Q: Which surface of the target, an HPt domain-containing protein from Duganella, does this 79-residue minibinder cover? Here are the starting sequences.

Target: MSTAIYQAIDPAVLMRLAGDRSTFRVLAQTFMEHAPELFRQLVSALQRGDYAAIGRLSHSLKGMTTLVGADRLTAQLQALEVAARSQQPAETPELGRLFMQVLTEVTASVEDDSIAA

Starting binder: NRHKESLKRFLDLFKSFVKDKKIIKAIKDLIEADDDTFKSALDTLIRELQKYKKEDGDDDGLVSILLAFLKQIKKKIDQ

The predicted pose of the binder on its target:
């Protein structure tokens, strides 16, 4: 599998942490299980202008996106966290589309045996 | 061995996202554990993370991933 399939994540990051394919699959599946709810909560906090919640939720989701090498989404979550700390809005155009792309690529990585440790 | 190397990388990354003193201490103890103390340190970190998750339901995604990882390590040791 070429690296062209992974535009939003770098699965080598999680693979280096996991150490083997079976652990990688468990961790990727755990991401798929928890990340959507965290993102939904973040979107809700953004809609309400709840800066305390934005800060907490962007920080937590950023930890997860770092594990899967999602550098662009991680950077947007960092900007949200920093802005929320100062009670300021941040522009995050395409946040939802980028999150869905990350989630799609993590899902694809579960069955991709070409990802090497 | 390989899973200790992966464990150290994972734990170093996780430390940057958590401020709980008990969890940070448990992480350090596991990173620094020798063969005689590794299993006890691993069990302690698992327990502290389970307690943290129970007390703080809003931020359980990263903790859930770390718990899943530690349980995989424990399963391999117990085989």
């Amino acid at each position: 599998m070429s690296t062209a399939i992974y535009q939003a994540i770098d699965p080598a990051v999680l693979m280096r942490l996991a150490g083997d394919r079976s652990t990688f699959r468990v961790l990727a599946q755990t991401f798929m299980e928890h990340a959507p709810e965290l993102f939904r909560q973040l979107v809700s906090a953004l809609q309400r202008g709840d800066y305390a919640a934005i800060g907490r939720l962007s920080h937590s989701l950023k930890g997860m996106t770092t594990l899967v090498g999602a550098d662009r989404l991680t950077a947007q979550l960092q900007a949200l966290e920093v802005a929320a700390r100062s009670q300021q809005p941040a522009e995050t155009p395409e946040l939802g589309r980028l999150f869905m792309q990350v989630l799609t690529e993590v899902t694809a990585s579960v069955e991709d045996d070409s990802i090497a440790a | 061995n390989r899973h200790k190397e992966s464990l150290k990388r994972f734990l170093d990354l996780f430390k940057s996202f958590v401020k709980d003193k008990k969890i940070i201490k448990a992480i350090k103890d596991l990173i620094e554990a020798d063969d005689d103390t590794f299993k006890s340190a691993l069990d302690t970190l698992i327990r502290e993370l389970q307690k943290y998750k129970k007390e703080d339901g809003d931020d359980d995604g990263l903790v859930s991933i770390l718990l899943a990882f530690l349980k995989q390590i424990k399963k391999k040791i117990d085989q």

A: It covers a mostly helical face, where the target's L17, L27, F31, M64 and L67 form a nonpolar patch bordered by D20, T23, H34 and H59. The binder meets it with helices 1 and 4. All structures and outcomes discussed here come from computation, with none measured in a laboratory.

Q: What happens with D59→V in a binder loop and A68→Y in helix 4?

A: Predicted affinity decreases sharply, and the variant has no reliable docked structure. The binder's D59 has no lasting target contact, while its A68 just grazes the target's V26, L27 and T30. Tyrosine may be too large for that gap, though the loop mutation could also contribute.

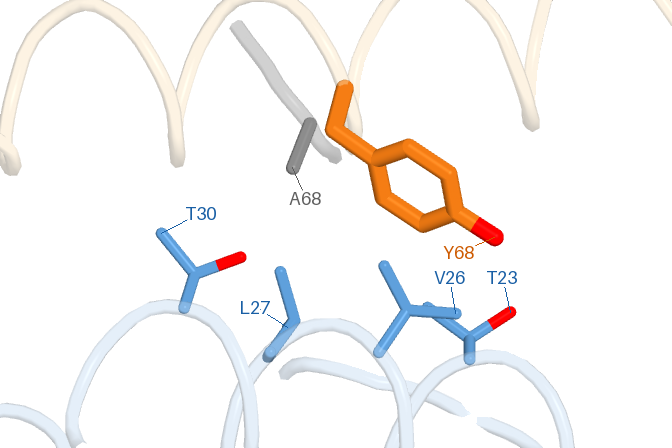
A68→Y beside the target's V26, L27 and T30, with the old side chain gray, the new one orange and target residues blue. Only one of the repeated predictions is pictured each time, with dashes for its possible hydrogen bonds; the text goes by what most predictions agree on, which may be fewer bonds.

Q: What about F10→L in helix 1 with I65→T in helix 4?

A: This is a far poorer predicted binder, whose placement is also uncertain. In the parent sequence, F10 lies against the target's L17 and L67, and I65 nestles among the target's L27, T30, F31, M64 and L67. A small, polar threonine probably suits that greasy hollow badly.

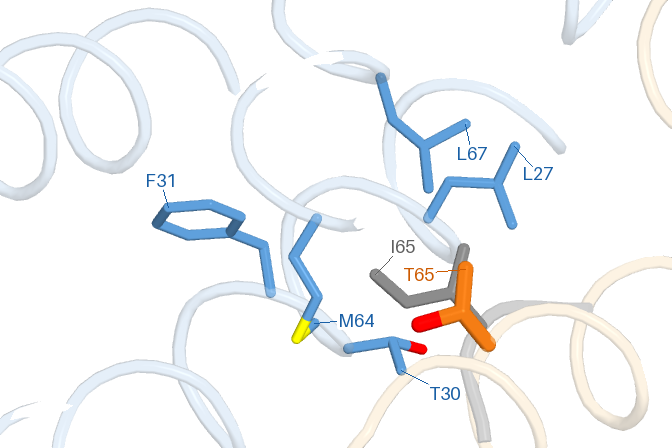
I65→T among the target's L27, F31, M64 and L67.

Q: How does R2→N with G61→L fare?

A: The pair is predicted to be very harmful. Binder position 2 stays clear of the target. In helix 4, glycine only brushes the target's H34, L38 and M64, whereas leucine presses against them and A35. The binder's K76 gains a hydrogen bond to the target's S22, but its S6 and S64 lose theirs to the target's R16 backbone and H34. The added bulk may shift the binder.

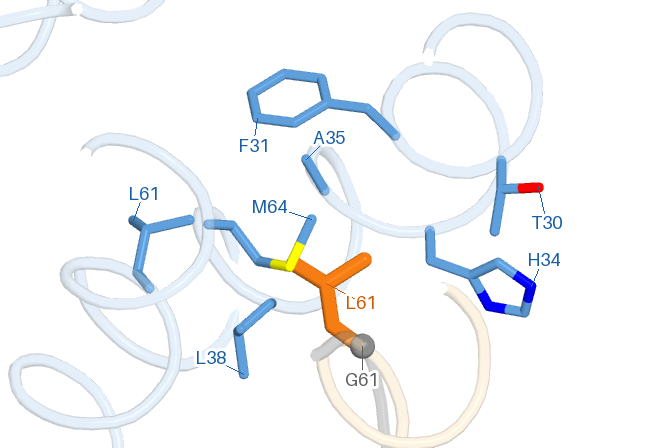
G61→L near the target's H34, A35, L38 and M64.

Q: And L13→Q with F69→Y?

A: These are predicted to be harmless, leaving things about level. The binder's L13 rests on the target's T66 and L67, which glutamine scarcely reaches. Tyrosine keeps the ring's contacts with the target's T23 and L27, losing A18, so an added hydroxyl seems tolerable. The parent sequence stays.

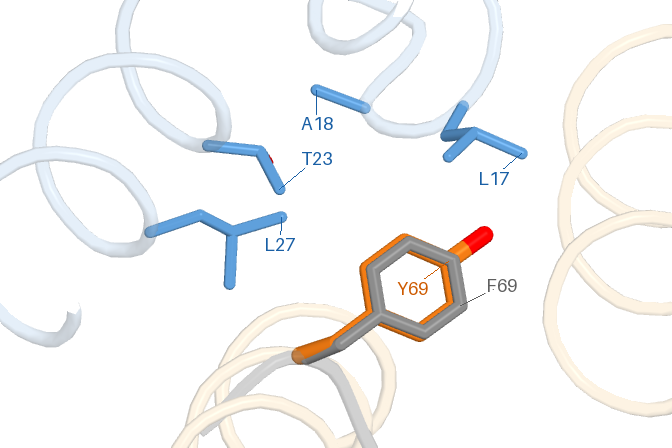
F69→Y by the target's A18, T23 and L27.

Q: What do R9→T and F10→L do in helix 1?

A: Predicted affinity decreases. Threonine settles against the target's L17, which arginine only skims, and the binder's S6 joins it. Leucine keeps the target's L67 but gives up phenylalanine's contact with L17. That trade may be unfavorable, but neither mutation is seen alone.

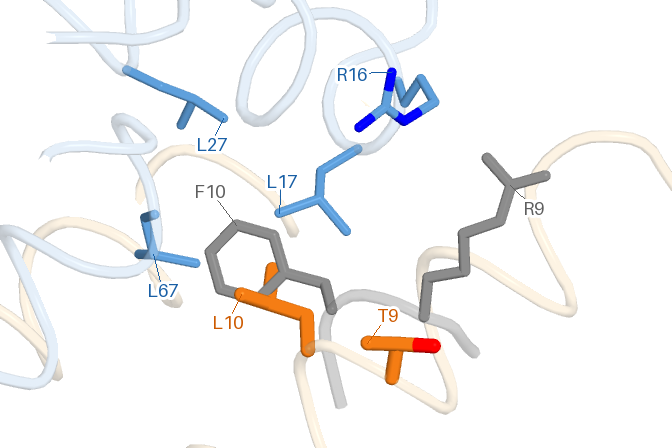
F10→L and R9→T near the target's R16, L17 and L67.

Q: What comes of F17→T with G61→M?

A: The variant is a much poorer predicted binder. The binder's F17 lies over the target's H59, K62 and G63, with a backbone hydrogen bond to H59; threonine keeps none of this. Methionine reaches the target's H34, A35, L38 and M64, while the binder's S64 loses its hydrogen bond to H34 and its I65 leaves the target's F31.

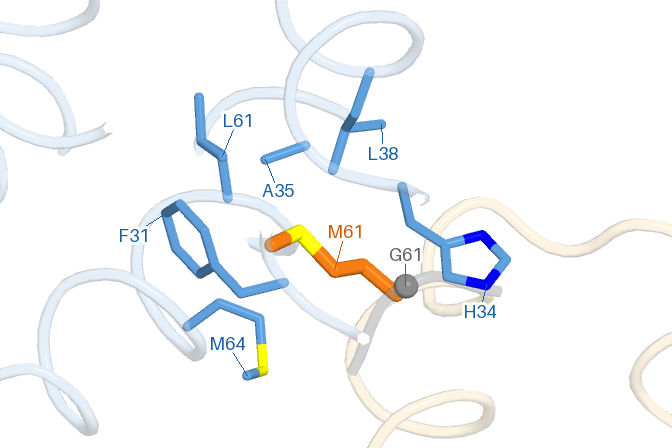
G61→M against the target's H34, A35, L38 and M64.

Q: And F17→T with G61→W?

A: Again, predicted affinity decreases steeply. Threonine is detached as before. Tryptophan spreads across the target's H34, L38, S60, G63 and M64, but the binder's L62 and I65 come away from the target's G63 and F31. Each larger residue at binder position 61 gains contacts while others vanish, suggesting that it acts as a wedge.

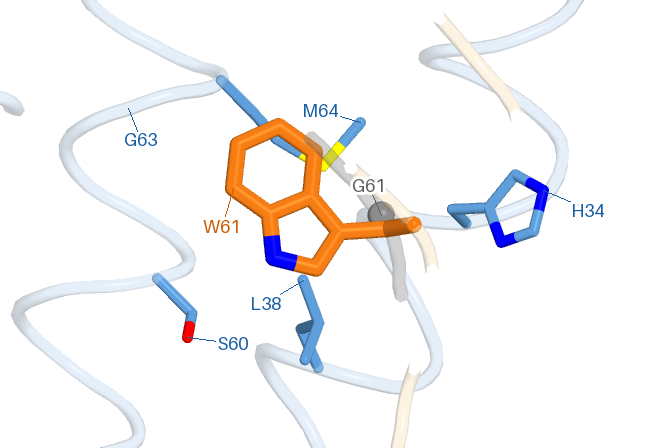
G61→W across the target's H34, L38, S60 and M64.

Q: What about I65→L and A68→W, both in helix 4?

A: Together they are predicted to be severely harmful, and no dependable complex emerges. Leucine preserves isoleucine's size and nonpolar character in the target's central hollow. Tryptophan is the likelier culprit, since it puts a double ring where alanine already skims the target's V26, L27 and T30.

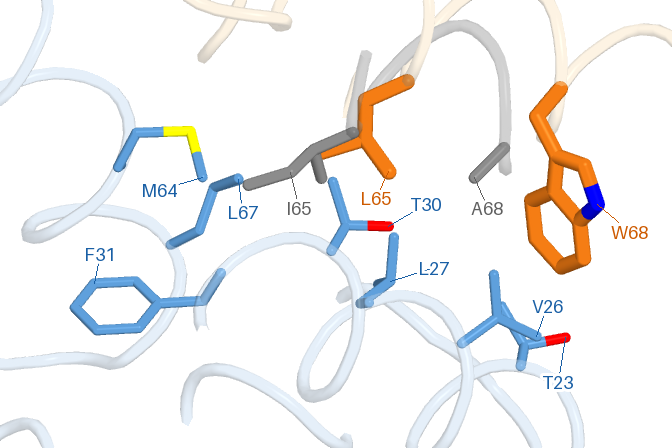
I65→L and A68→W facing the target's V26, L27, T30 and M64.

Q: How do F17→W and K76→V compare with the parent sequence?

A: They make a poorer predicted binder. Tryptophan retains phenylalanine's contacts with the target's H59, K62 and G63. Valine, however, loses the helix 4 lysine's salt bridge to the target's D20 and hydrogen bond to T23, which plausibly accounts for the decline. The binder's S6 also releases the target's R16 backbone.

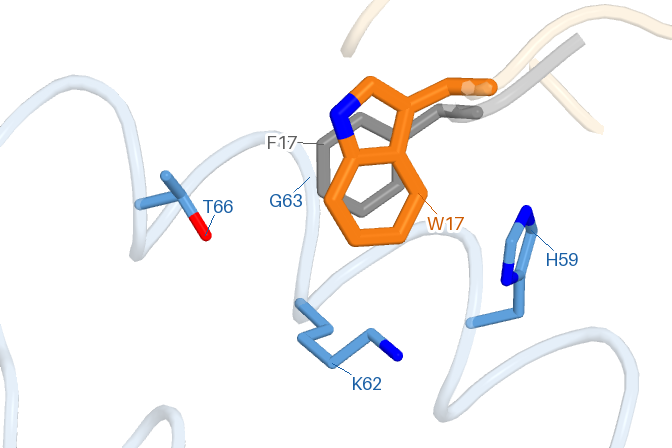
F17→W over the target's H59, K62 and G63.

Q: What follows from A68→Y with K76→R?

A: Predicted affinity decreases greatly, leaving the binder's placement unresolved. Arginine keeps the positive charge that pairs with the target's D20. Suspicion falls on tyrosine, because every variant with a large ring at binder position 68 lacks a trustworthy pose.

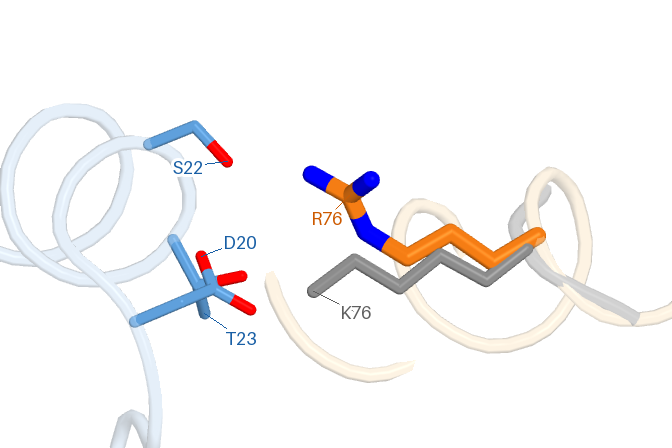
K76→R near the target's D20, S22 and T23, with the variant overlaid on the parent sequence's pose.

Q: What about S6→H and F10→Q in helix 1?

A: This variant is a better predicted binder and becomes the parent sequence. Serine hydrogen-bonds to the target's R16 backbone, and histidine bonds to that of L17 instead. Glutamine keeps the target's L17 but drops L67. The binder's F14, F17 and K19 gain contacts with the target's L17, T66 and H59 respectively, though its F69 leaves T23. Helix 1 may sit more comfortably with this polar pair, whose separate contributions are unknown.

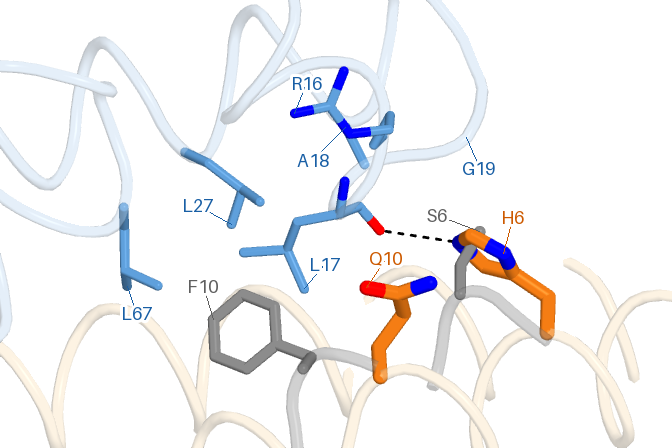
S6→H and F10→Q around the target's R16, L17, A18 and L67.

Q: And L62→V with I65→L in helix 4?

A: Predicted affinity increases, so both mutations join the parent sequence. Valine keeps the target's G63 and loses L67. Leucine exchanges isoleucine's contact with the target's F31 for L27, retaining T30, M64 and L67. The binder's G61 backbone now hydrogen-bonds to the target's S60, and its A68 and F69 meet the target's T30 and T23. The reshaped helix seems to seat better, even though the binder's S64 loses its hydrogen bond to the target's H34.

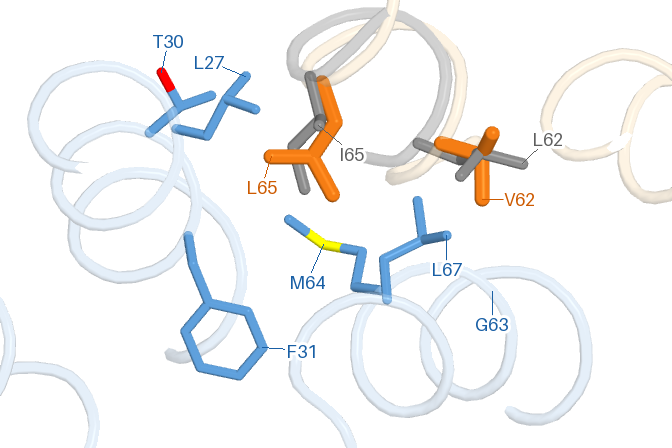
I65→L and L62→V against the target's L27, G63, M64 and L67.

Q: What is the effect of S64→M with F69→H?

A: It is predicted to be strongly harmful. Methionine touches the target's H34 as serine does, and histidine touches T23 and L27 as phenylalanine does, so the local contacts explain little. Farther away, the binder's H6, Q10 and F14 lose their hold on the target's L17.

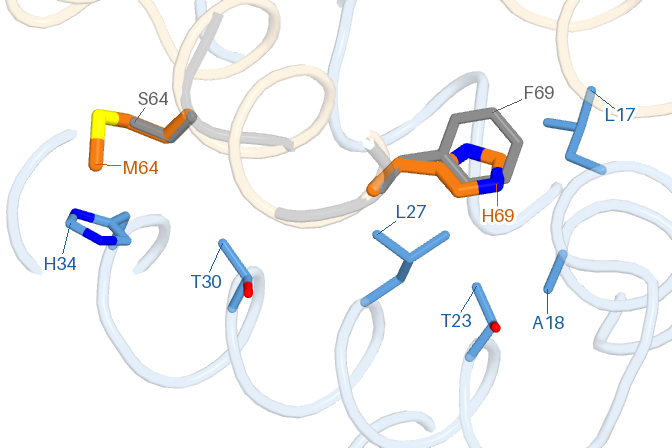
F69→H and S64→M beside the target's T23, L27 and H34.

Q: How about K28→D in helix 2 with K76→L?

A: The result is a far poorer predicted binder. Binder position 28 is off the interface either way. Leucine forfeits lysine's salt bridge to the target's D20 and hydrogen bond to S22, and the binder's H6 and F17 lose hydrogen bonds too. As with valine, a nonpolar side chain seems ill suited to this acidic edge.

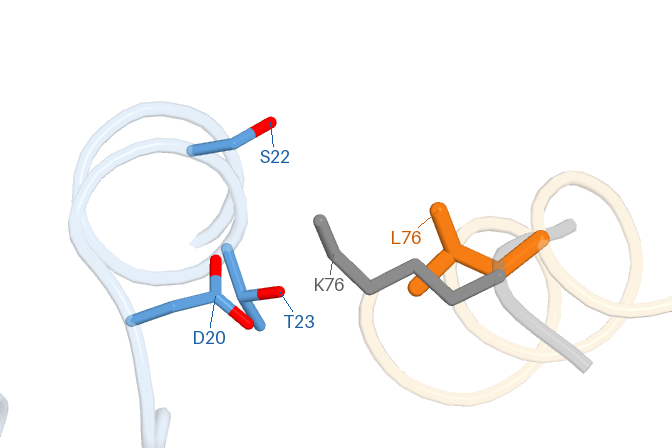
K76→L opposite the target's D20, S22 and T23.

Q: What happens with Q10→F and S16→E?

A: Predicted affinity decreases. Phenylalanine adds the target's L27 and L67 to glutamine's contact with L17, and glutamate grazes the target's H59, which serine does not hold. Yet the binder's H6 switches its hydrogen bond to the target's R16 backbone, and its F14 leaves the target's L17. The ring may undo the newer seating of helix 1, although glutamate could share responsibility.

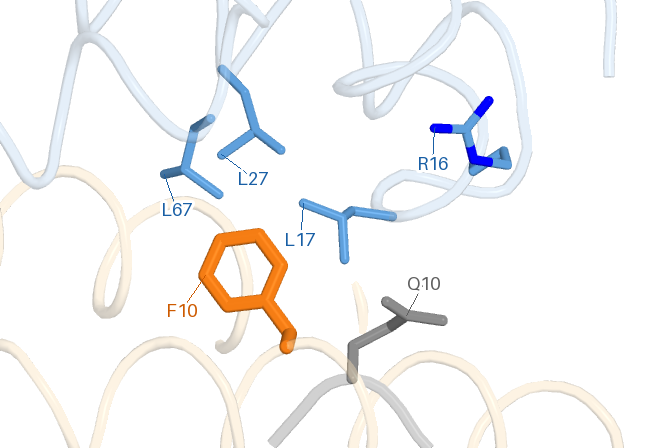
Q10→F near the target's L17, L27 and L67.

Q: And L13→V with F14→L?

A: These are predicted to be highly harmful. Valine hardly reaches the target's L67, where the binder's L13 rests, and leucine keeps only the target's L17, whereas F14 spans L17 and L67. The binder's H6 and Q72 also lose hydrogen bonds. Shortening both side chains probably leaves the target's L67 poorly covered.

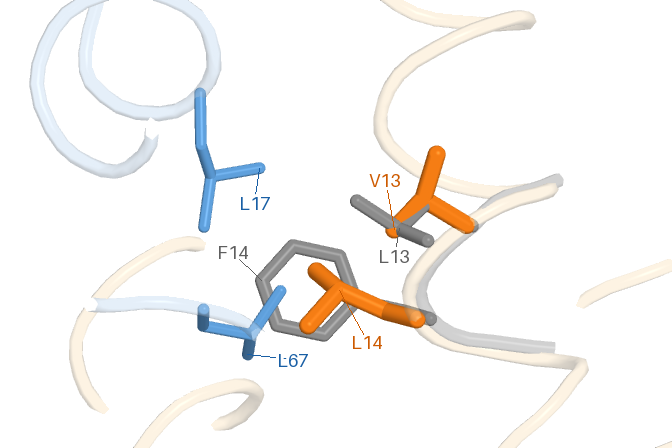
F14→L and L13→V facing the target's L17 and L67.

Q: What about F14→L with F17→Y?

A: That gives a poorer predicted binder. This time leucine keeps the target's L67 and loses L17, so it seems too short to bridge them. Tyrosine retains the target's T66 but loses phenylalanine's contact with G63 and backbone hydrogen bond to H59. The binder's L13 also slips off the target's L67.

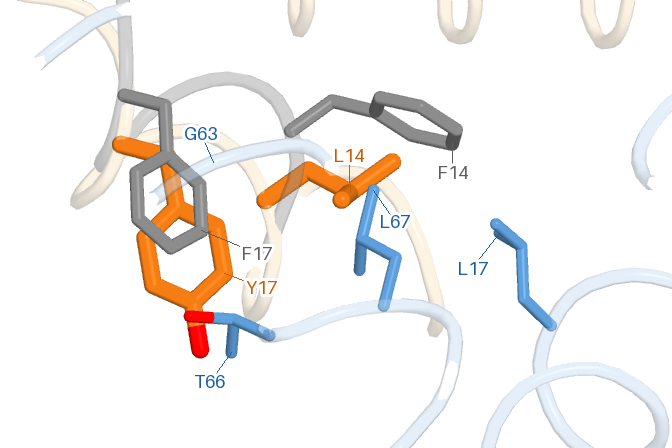
F17→Y and F14→L by the target's L17, G63, T66 and L67.

Q: And F17→Y with F69→H?

A: Predicted affinity decreases markedly. Tyrosine lies against the target's H59 and G63, losing T66 and the backbone hydrogen bond. Histidine keeps the target's L27 and swaps T23 for L17. The binder's H6 and F14 lose their grip on the target's L17, as in the other F69→H variant, hinting that this smaller, polar ring unsettles helix 1.

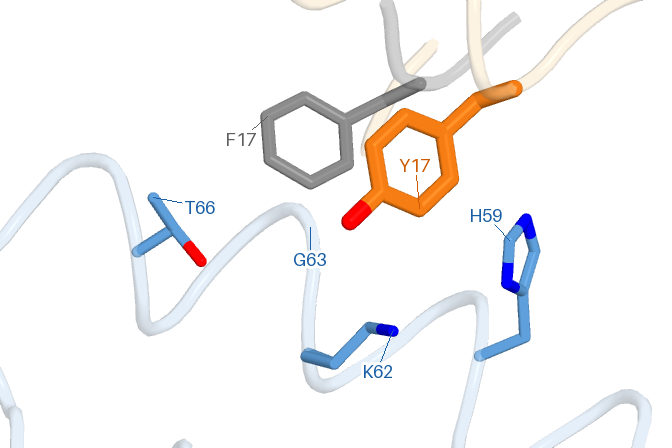
F17→Y beside the target's H59, G63 and T66.

Q: Which design comes out best overall?

A: The one carrying S6→H, F10→Q, L62→V and I65→L. It is a better predicted binder than the start, with a confidently modelled interface.

Final binder: NRHKEHLKRQLDLFKSFVKDKKIIKAIKDLIEADDDTFKSALDTLIRELQKYKKEDGDDDGVVSLLLAFLKQIKKKIDQ

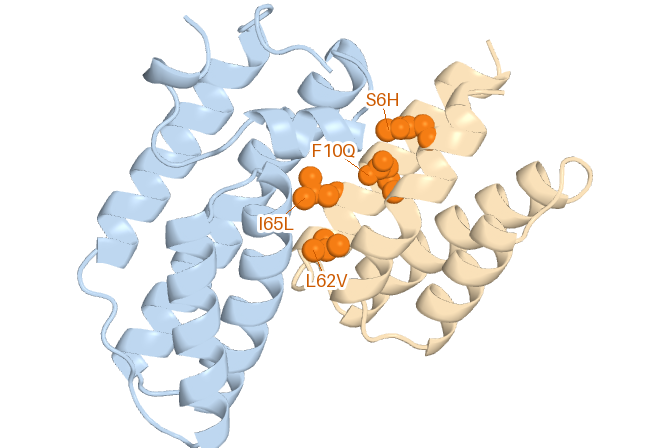
The whole final complex, with the target pale blue, the binder pale orange and side chains that differ from the start as orange spheres.

Q: So what does this target want from a binder?

A: The predictions favor a nonpolar center with polar contacts at its edges, though paired mutations leave individual roles inferred. In binder helix 4, that means leucine at 65 in the hollow formed by the target's L27, M64 and L67, paired with valine at 62. Position 69 suits phenylalanine, or perhaps tyrosine, over the target's T23 and L27, and 76 suits lysine opposite the target's D20.

In binder helix 1, they favor histidine at 6 and glutamine at 10 beside the target's L17, phenylalanine at 14 bridging the target's L17 and L67, and phenylalanine at 17 over the target's G63 and T66.

They disfavor bulk at binder positions 61 and 68, threonine at 17 or 65, histidine at 69, shortening 13 and 14 together, and nonpolar residues at 76. Extra contact at one position appears to be of little use when it loosens the rest of the interface.